Engineer: The site on this bacterial HTH-type transcriptional regulator is mostly helical, with aliphatic and aromatic side chains lying among charged ones. How does a binder cover the oily surface without stranding those charges away from water?

The target sequence is: MTYESALTALGDPTRRKIFEALWSAPSTVSDLAKGQSVSRPAVSQHLKVLEAANMVSVTPQGRSRLYAVRPEGLDGLRSYIDRFWGDVLGAYGAEVRRRTLKH

The starting design, a 94-residue minibinder, is: SNNKLNYEEFIEKLRKLKEGLKKSKDPSEAKNQVFVVWLAILMFDPKTEKQREIMKKYKKRMDEILAKYSDPKDIKKQAIKALAELIKEVEENH

Structure prediction before any mutation:
């Protein structure tokens, strides 16, 4: 999972609110639709985008499907922060030099 | 594997994000950094009602920056200001 894929998946404001709701608690399509005032088909489409980006997982729960955040979907964003924003161990500076020298 | 940040991790990441954004010569990364701040807020594990209020406030602030501004230079200025305020409020309410 790259950070670009995660950022692209979170580009839509409605999709961000759905992801935020899932961050708070695993939820069904029905719960998300009620909570976000968004139709069930629209919620399902947003969840497909998040699932394709490996940001969420789904498990059966009775007759329903329970969606939850996949923590691994955030690993690329954590690595991006560490590489670009003032890592005191010098990892950011080394990566910048590597790109400059190795192209 | 853990999708939560404790206080020390959260403050450290916010400070790194602010300093990186201030030092960046490429304003086009500012929008990505607002998303990263938004995610860091979600990842923080607030321990008090006051901390939960602060997280709600600044999560909304990040969404507003993304909605109101299209010029990367404006996004950068607003993000730096919001980050400085967030860090101060979190430190004052630890």
């Amino acid at each position: 999972m790259t950070y670009e894929s995660a950022l692209t998946a979170l580009g839509d404001p409605t999709r961000r609110k759905i992801f935020e709701a899932l961050w708070s608690a695993p939820s069904t399509v029905s719960d998300l639709a009620k909570g976000q005032s968004v139709s069930r088909p629209a919620v399902s489409q947003h969840l497909k985008v998040l699932e394709a980006a490996n940001m969420v997982s789904v498990t059966p729960q009775g007759r329903s499907r329970l969606y939850a955040v996949r923590p691994e979907g955030l690993d690329g964003l954590r690595s991006y922060i560490d590489r670009f924003w003032g890592d005191v161990l010098g990892a950011y500076g080394a990566e910048v030099r590597r790109r400059t020298l190795k192209h | 594997s853990n999708n939560k940040l404790n206080y020390e991790e959260f403050i450290e990441k916010l400070r790194k994000l602010k300093e990186g954004l201030k030092k960046s010569k490429d304003p086009s990364e500012a929008k990505n950094q607002v998303f990263v701040v938004w995610l860091a807020i979600l990842m923080f594990d607030p321990k008090t009602e006051k901390q939960r209020e602060i997280m709600k406030k600044y999560k909304k602030r990040m969404d507003e920056i993304l909605a109101k501004y299209s010029d990367p230079k404006d996004i950068k200025k607003q993000a730096i200001k919001a980050l400085a305020e967030l860090i101060k409020e979190v430190e004052e309410n630890h």

Analyst: That takes a match in both shape and chemistry. All structures and binding outcomes here are computed predictions, not measurements. Each trial alters the binder and is compared with the best design so far.

Engineer: Take N32W, in binder helix 2, where the asparagine rests against target L7.

Analyst: It ranks far lower, and the binder can't be placed with confidence. Tryptophan may be too bulky here, though there are no reliable contacts to confirm that.

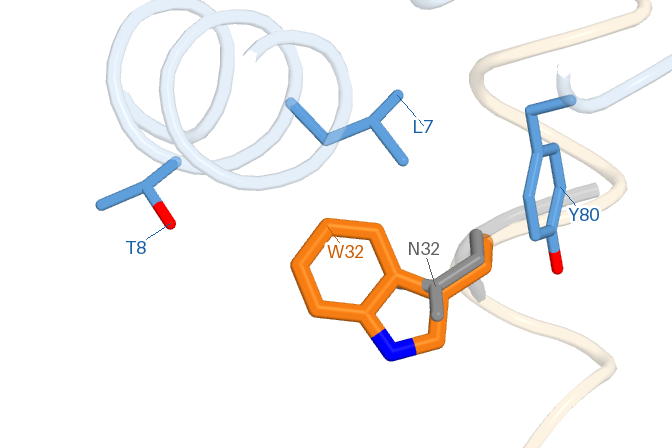
N32W is shown near target L7 and Y80, with the old side chain gray, the new one orange and target residues blue. The close-ups each come from a single predicted structure, whose polar contacts are dashed; some don't hold up in repeat predictions, and the text doesn't count them.

Engineer: What about K16G, L17I and V36F together? In helix 1, K16 lies against target W85 and L17 has no steady partner. V36, in helix 2, touches target Y80 and I81.

Analyst: Predicted affinity hardly changes. F36 also reaches target L7 and L77, while G16 nearly loses W85 and I17 stays unengaged. Gain and loss might cancel, but the trial can't separate them.

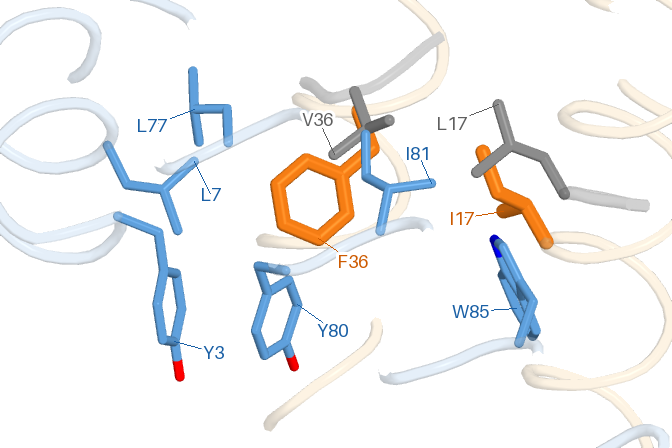
V36F and L17I are shown with target L7, L77, Y80, I81 and W85.

Engineer: And K23L? That helix 1 lysine has no lasting contact with the target.

Analyst: It ranks about level. Leucine meets target Y92, apparently adding too little to matter.

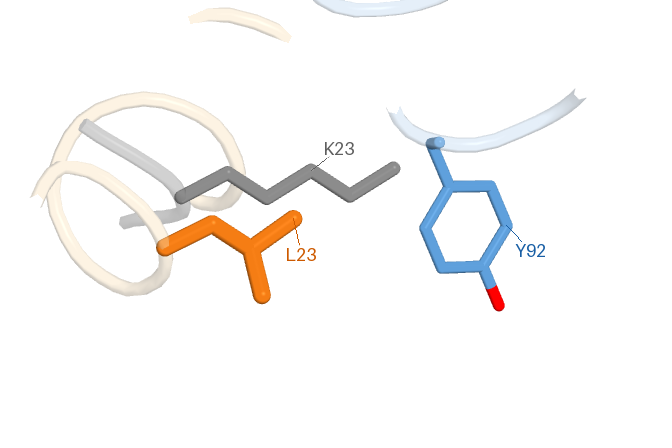
K23L is shown beside target Y92.

Engineer: In the binder's opening loop, K4 just grazes target W23. What does K4R do?

Analyst: The design performs much the same in silico. Arginine keeps the charge and the glancing contact, so the interface probably changes little.

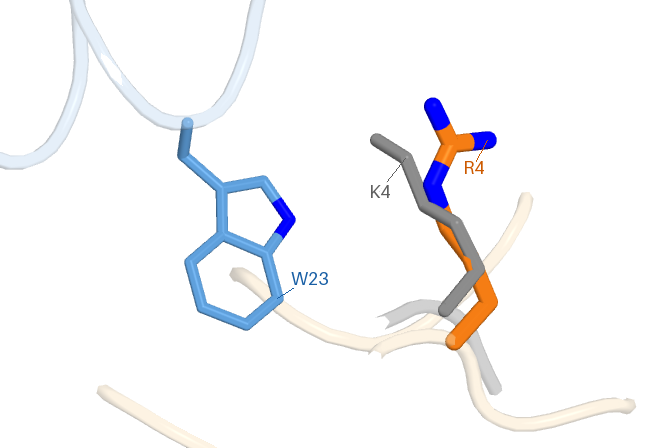
K4R is shown beside target W23.

Engineer: Its loop neighbor N3 leans on target W23. How does N3D fare?

Analyst: No real change in affinity is expected. Aspartate only skims target W23 and R78, while binder K13 gains a salt bridge to target D82. Perhaps the asparagine contributes little, or the bridge compensates.

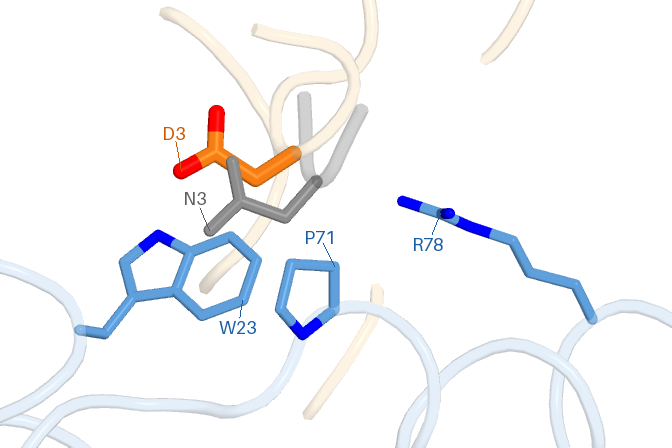
N3D is shown with target W23, P71 and R78.

Engineer: And N3M, replacing that same asparagine against target W23?

Analyst: It outperforms the start in silico and becomes the best design so far. Methionine keeps W23 and extends to target V69 and P71. A flexible, nonpolar chain likely covers this hydrophobic patch better than short, polar asparagine or aspartate.

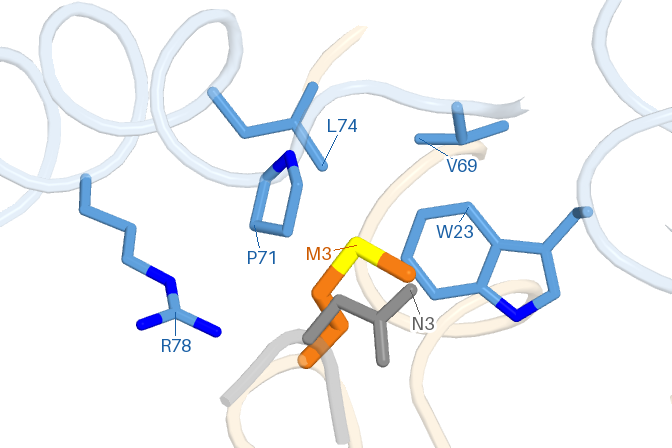
N3M is shown with target W23, V69 and P71.

Engineer: With M3 in place, what about K23L? The lysine still has no steady partner.

Analyst: The ranking barely moves. Leucine now touches target V88, but that contact alone seems to offer little, and the lysine stays.

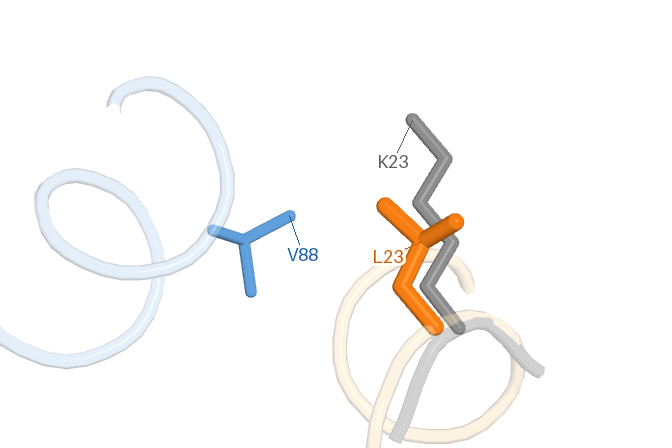
K23L is shown beside target V88.

Engineer: In helix 3, binder D63 forms a salt bridge with target R16. What happens with D63A?

Analyst: That swap is expected to reduce affinity. Alanine makes no steady contact, and binder W38 and L39 lose target F19 and L74, respectively. The charge pair may help seat the neighboring hydrophobic surface.

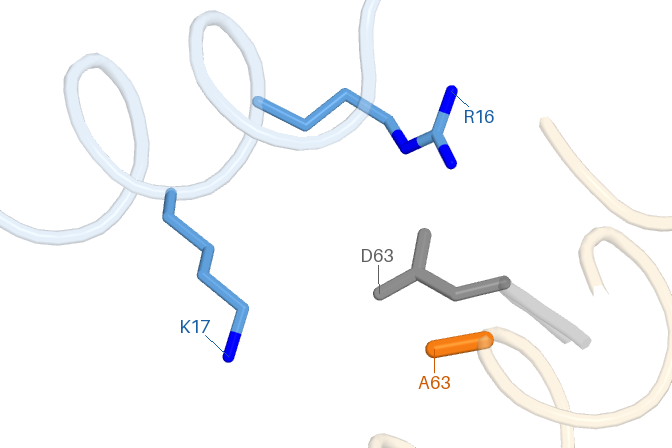
D63A is shown with target R16 and K17.

Engineer: Consider L17E, Q33I and L42H. L17 now touches target W85, as does Q33 in helix 2, which also hydrogen-bonds to target Y80. Farther along, L42 covers target F19, E20 and W23, with a backbone hydrogen bond to W23.

Analyst: The combination is predicted to bind far worse, with no trustworthy arrangement of the complex. Putting charged or polar groups against aromatic rings in place of leucines could be costly, as could losing the glutamine's hydrogen bond. No single swap can be blamed.

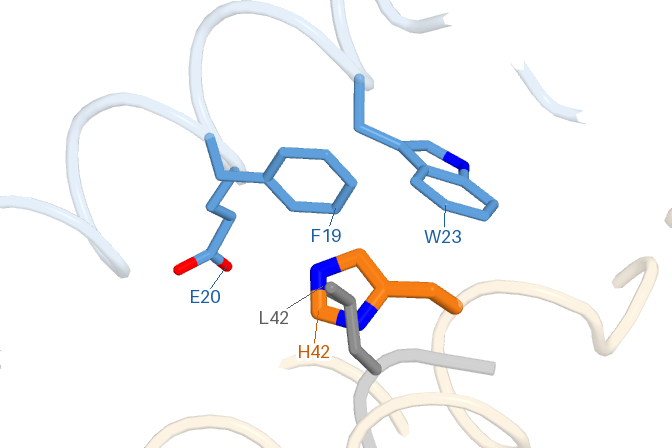
L42H is shown with target F19, E20 and W23.

Engineer: How about N32E? The asparagine currently sits against target L7 and Y80.

Analyst: It underperforms in silico. Glutamate only brushes both residues, and binder L39 loses target L74. Taken with the tryptophan result, this suggests a preference for a compact, uncharged side chain.

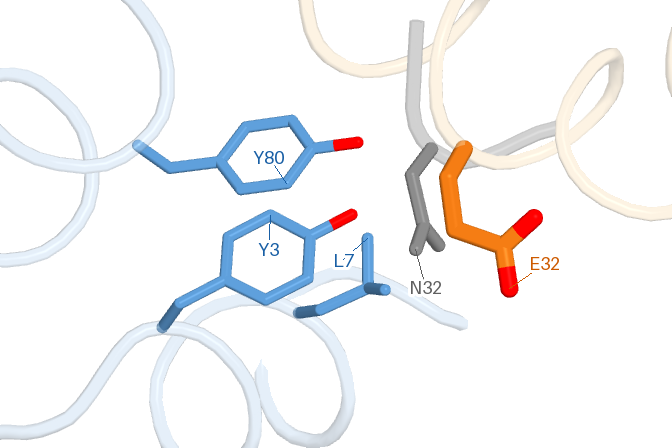
N32E is shown with target Y3, L7 and Y80.

Engineer: Back at the salt bridge between binder D63 and target R16, what does D63E do?

Analyst: Expected affinity is about unchanged. Glutamate keeps the bridge and also lies against R16. Given the alanine result, charge seems to matter more than length.

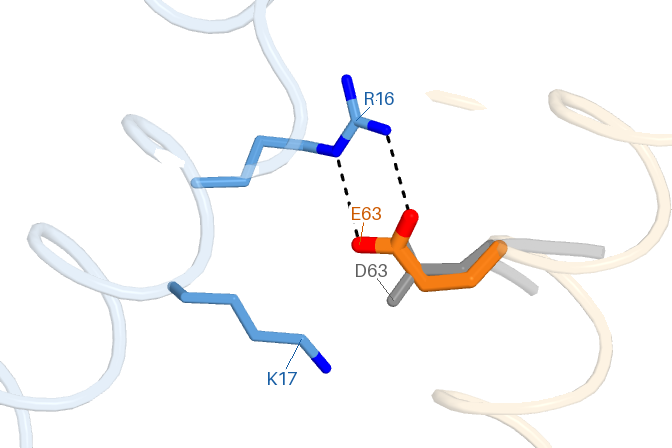
D63E is shown with target R16 and K17.

Engineer: Also in helix 3, K59 rests on target E20 and forms a salt bridge with it. And K59R?

Analyst: The two rank about equally. Arginine preserves both interactions, and binder Q33 picks up target F84. Either positive residue appears to serve, and the lysine stays.

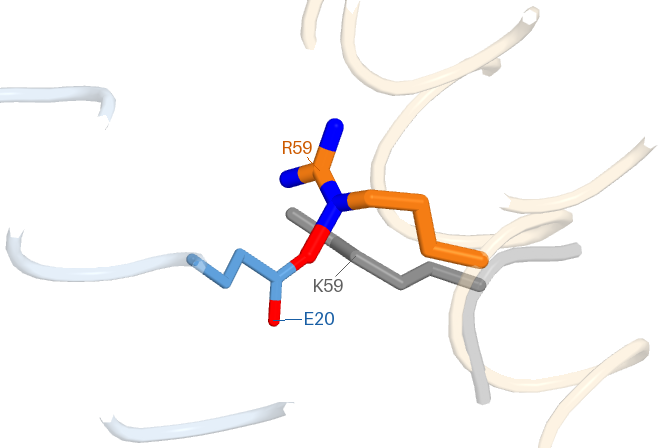
K59R is shown beside target E20.

Engineer: Take N2D, K16M and W38Q together. Loop residue N2 has a backbone hydrogen bond to target R78. K16 has one to target W85, and touches W85 and L89. W38, in helix 2, spans target L10, R16 and F19.

Analyst: This set underperforms by a wide margin in silico and yields no dependable binding geometry. Losing the broad tryptophan ring is a plausible cause, but the other swaps could contribute.

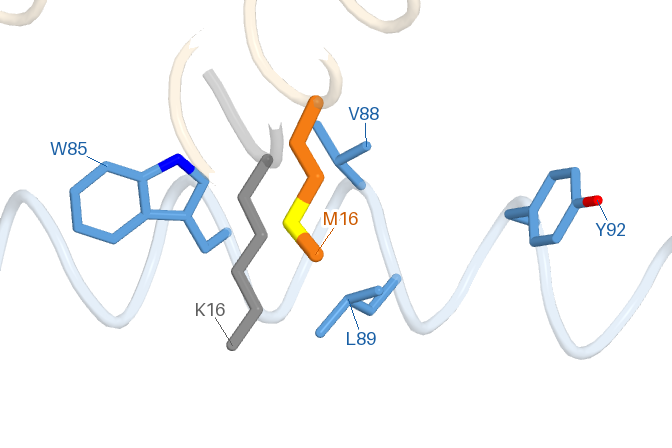
K16M is shown with target W85, V88, L89 and Y92.

Engineer: What of L17A, L39F and D63A? L17 touches target W85, L39 in helix 2 meets target L74 and L77, and D63 pairs with target R16.

Analyst: The design ranks lower. A17 loses its contact and A63 scarcely reaches R16, while F39 meets target W23, L74 and I81. Binder V36 gains target W85, and binder W38 trades target F19 for packing and a hydrogen bond with E20. Binder M3 and F35 lose target V69 and R16, respectively. D63A ranks lower by itself, so it may explain the drop without the phenylalanine being at fault.

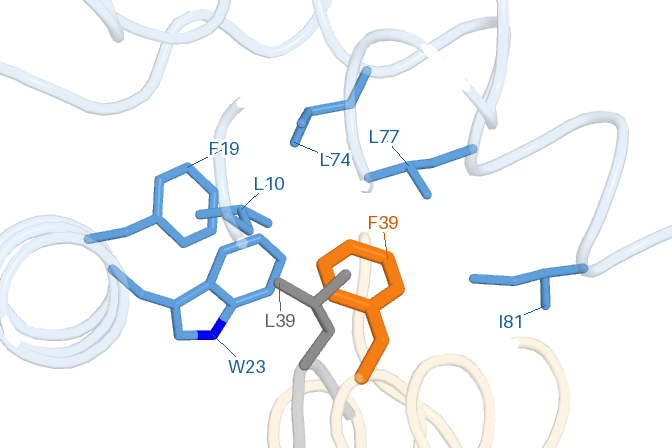
L39F is shown with target W23, L74, L77 and I81.

Engineer: And L17V alone, shortening the leucine that touches target W85?

Analyst: It is predicted to bind about as well. Valine hardly reaches W85, suggesting that this particular contact is dispensable. The best design so far still carries only N3M.

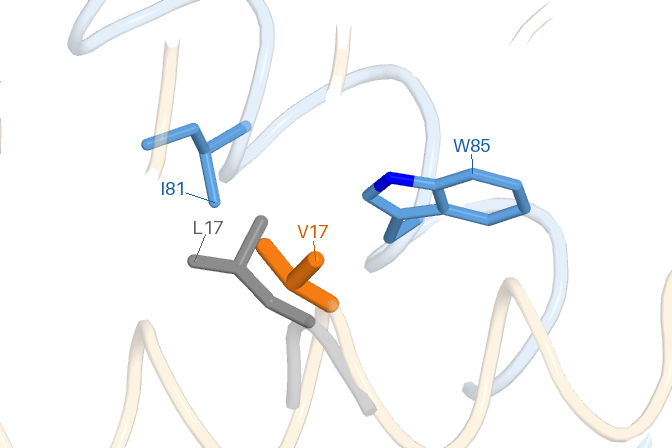
L17V is shown with target I81 and W85.

Engineer: In helix 2, F35 lies across target L7, L10, G11 and R16. What does F35I do?

Analyst: It is expected to enhance affinity greatly, and it is carried forward. Isoleucine keeps only L7 and L10. Elsewhere, binder K4 gains a backbone hydrogen bond to target R78, binder K16 meets target I81 and forms a salt bridge with D82, and binder L17 leaves target W85. The ring may crowd the target near G11, with the smaller side chain letting the whole binder settle.

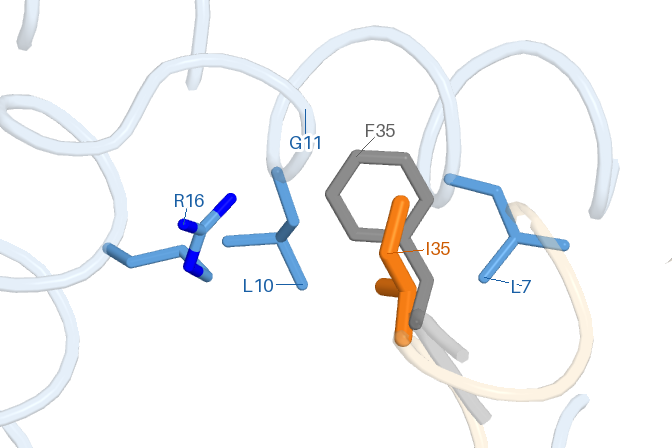
F35I is shown with target L7, L10, G11 and R16.

Engineer: On that design, consider K13M, K23L and A40L. In helix 1, K13 touches target R78 and I81 and forms a salt bridge with D82, while K23 now meets target V88. A40, in helix 2, has no steady contact.

Analyst: Together they rank higher, and all are kept. M13 retains R78 and I81 without the bridge, L23 contacts target W85, V88 and Y92, and L40 reaches target I81. Binder L17 gains target F84. However, binder N2 and K4 lose their backbone bonds to R78, binder L42 loses target E20, and binder K25 approaches the like-charged target R99. Added hydrophobic coverage probably outweighs those costs. K23L alone makes little difference in the earlier designs, so the credit stays with the group.

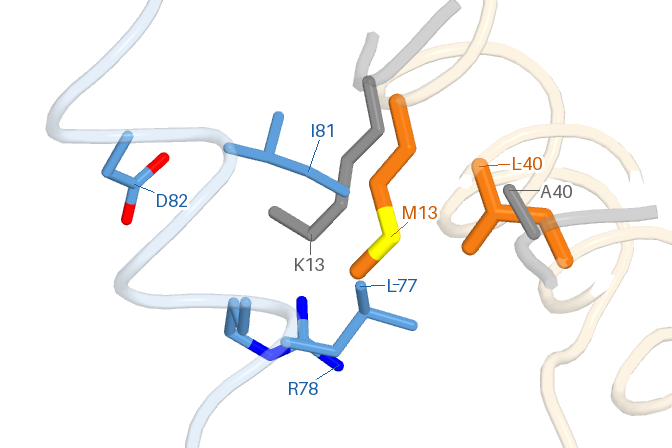
K13M and A40L are shown with target L77, R78, I81 and D82.

Engineer: Which design ranks highest overall?

Analyst: The one carrying N3M, K13M, K23L, F35I and A40L. It is predicted to bind far better than the start, with a confidently modelled interface.

Its sequence is: SNMKLNYEEFIEMLRKLKEGLKLSKDPSEAKNQVIVVWLLILMFDPKTEKQREIMKKYKKRMDEILAKYSDPKDIKKQAIKALAELIKEVEENH

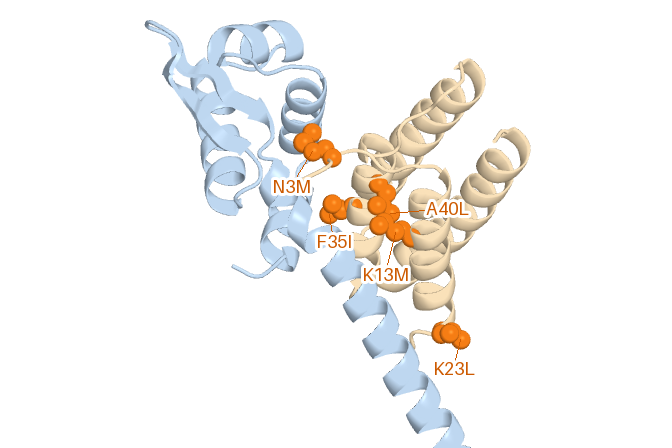
The final complex is shown with the target pale blue, the binder pale orange and the side chains that differ from the start as orange spheres.

Engineer: So what does this target want from a binder?

Analyst: The predictions favor a hydrophobic face on binder helix 2, where I35, V36, W38, L39, L40, L42 and M43 cover target L7, L10, F19, W23, L77, Y80 and I81. Fit seems to matter more than bulk, since isoleucine far outranks phenylalanine at binder position 35. Methionine at binder position 3 extends coverage to target V69 and P71, and nonpolar residues at 13, 23 and 40 are favored as a set.

Around that face, the predictions favor complementary charges: aspartate or glutamate at binder position 63 for target R16, and lysine or arginine at 59 for target E20. Binder K16 also pairs with target D82, and binder E29 and Q33 hydrogen-bond to target Y80, though no trial isolates their value.

They argue against tryptophan or glutamate at binder position 32 and against removing the acid at 63. Polar replacements for binder W38 and L42 also look risky, although that evidence comes only from combined swaps.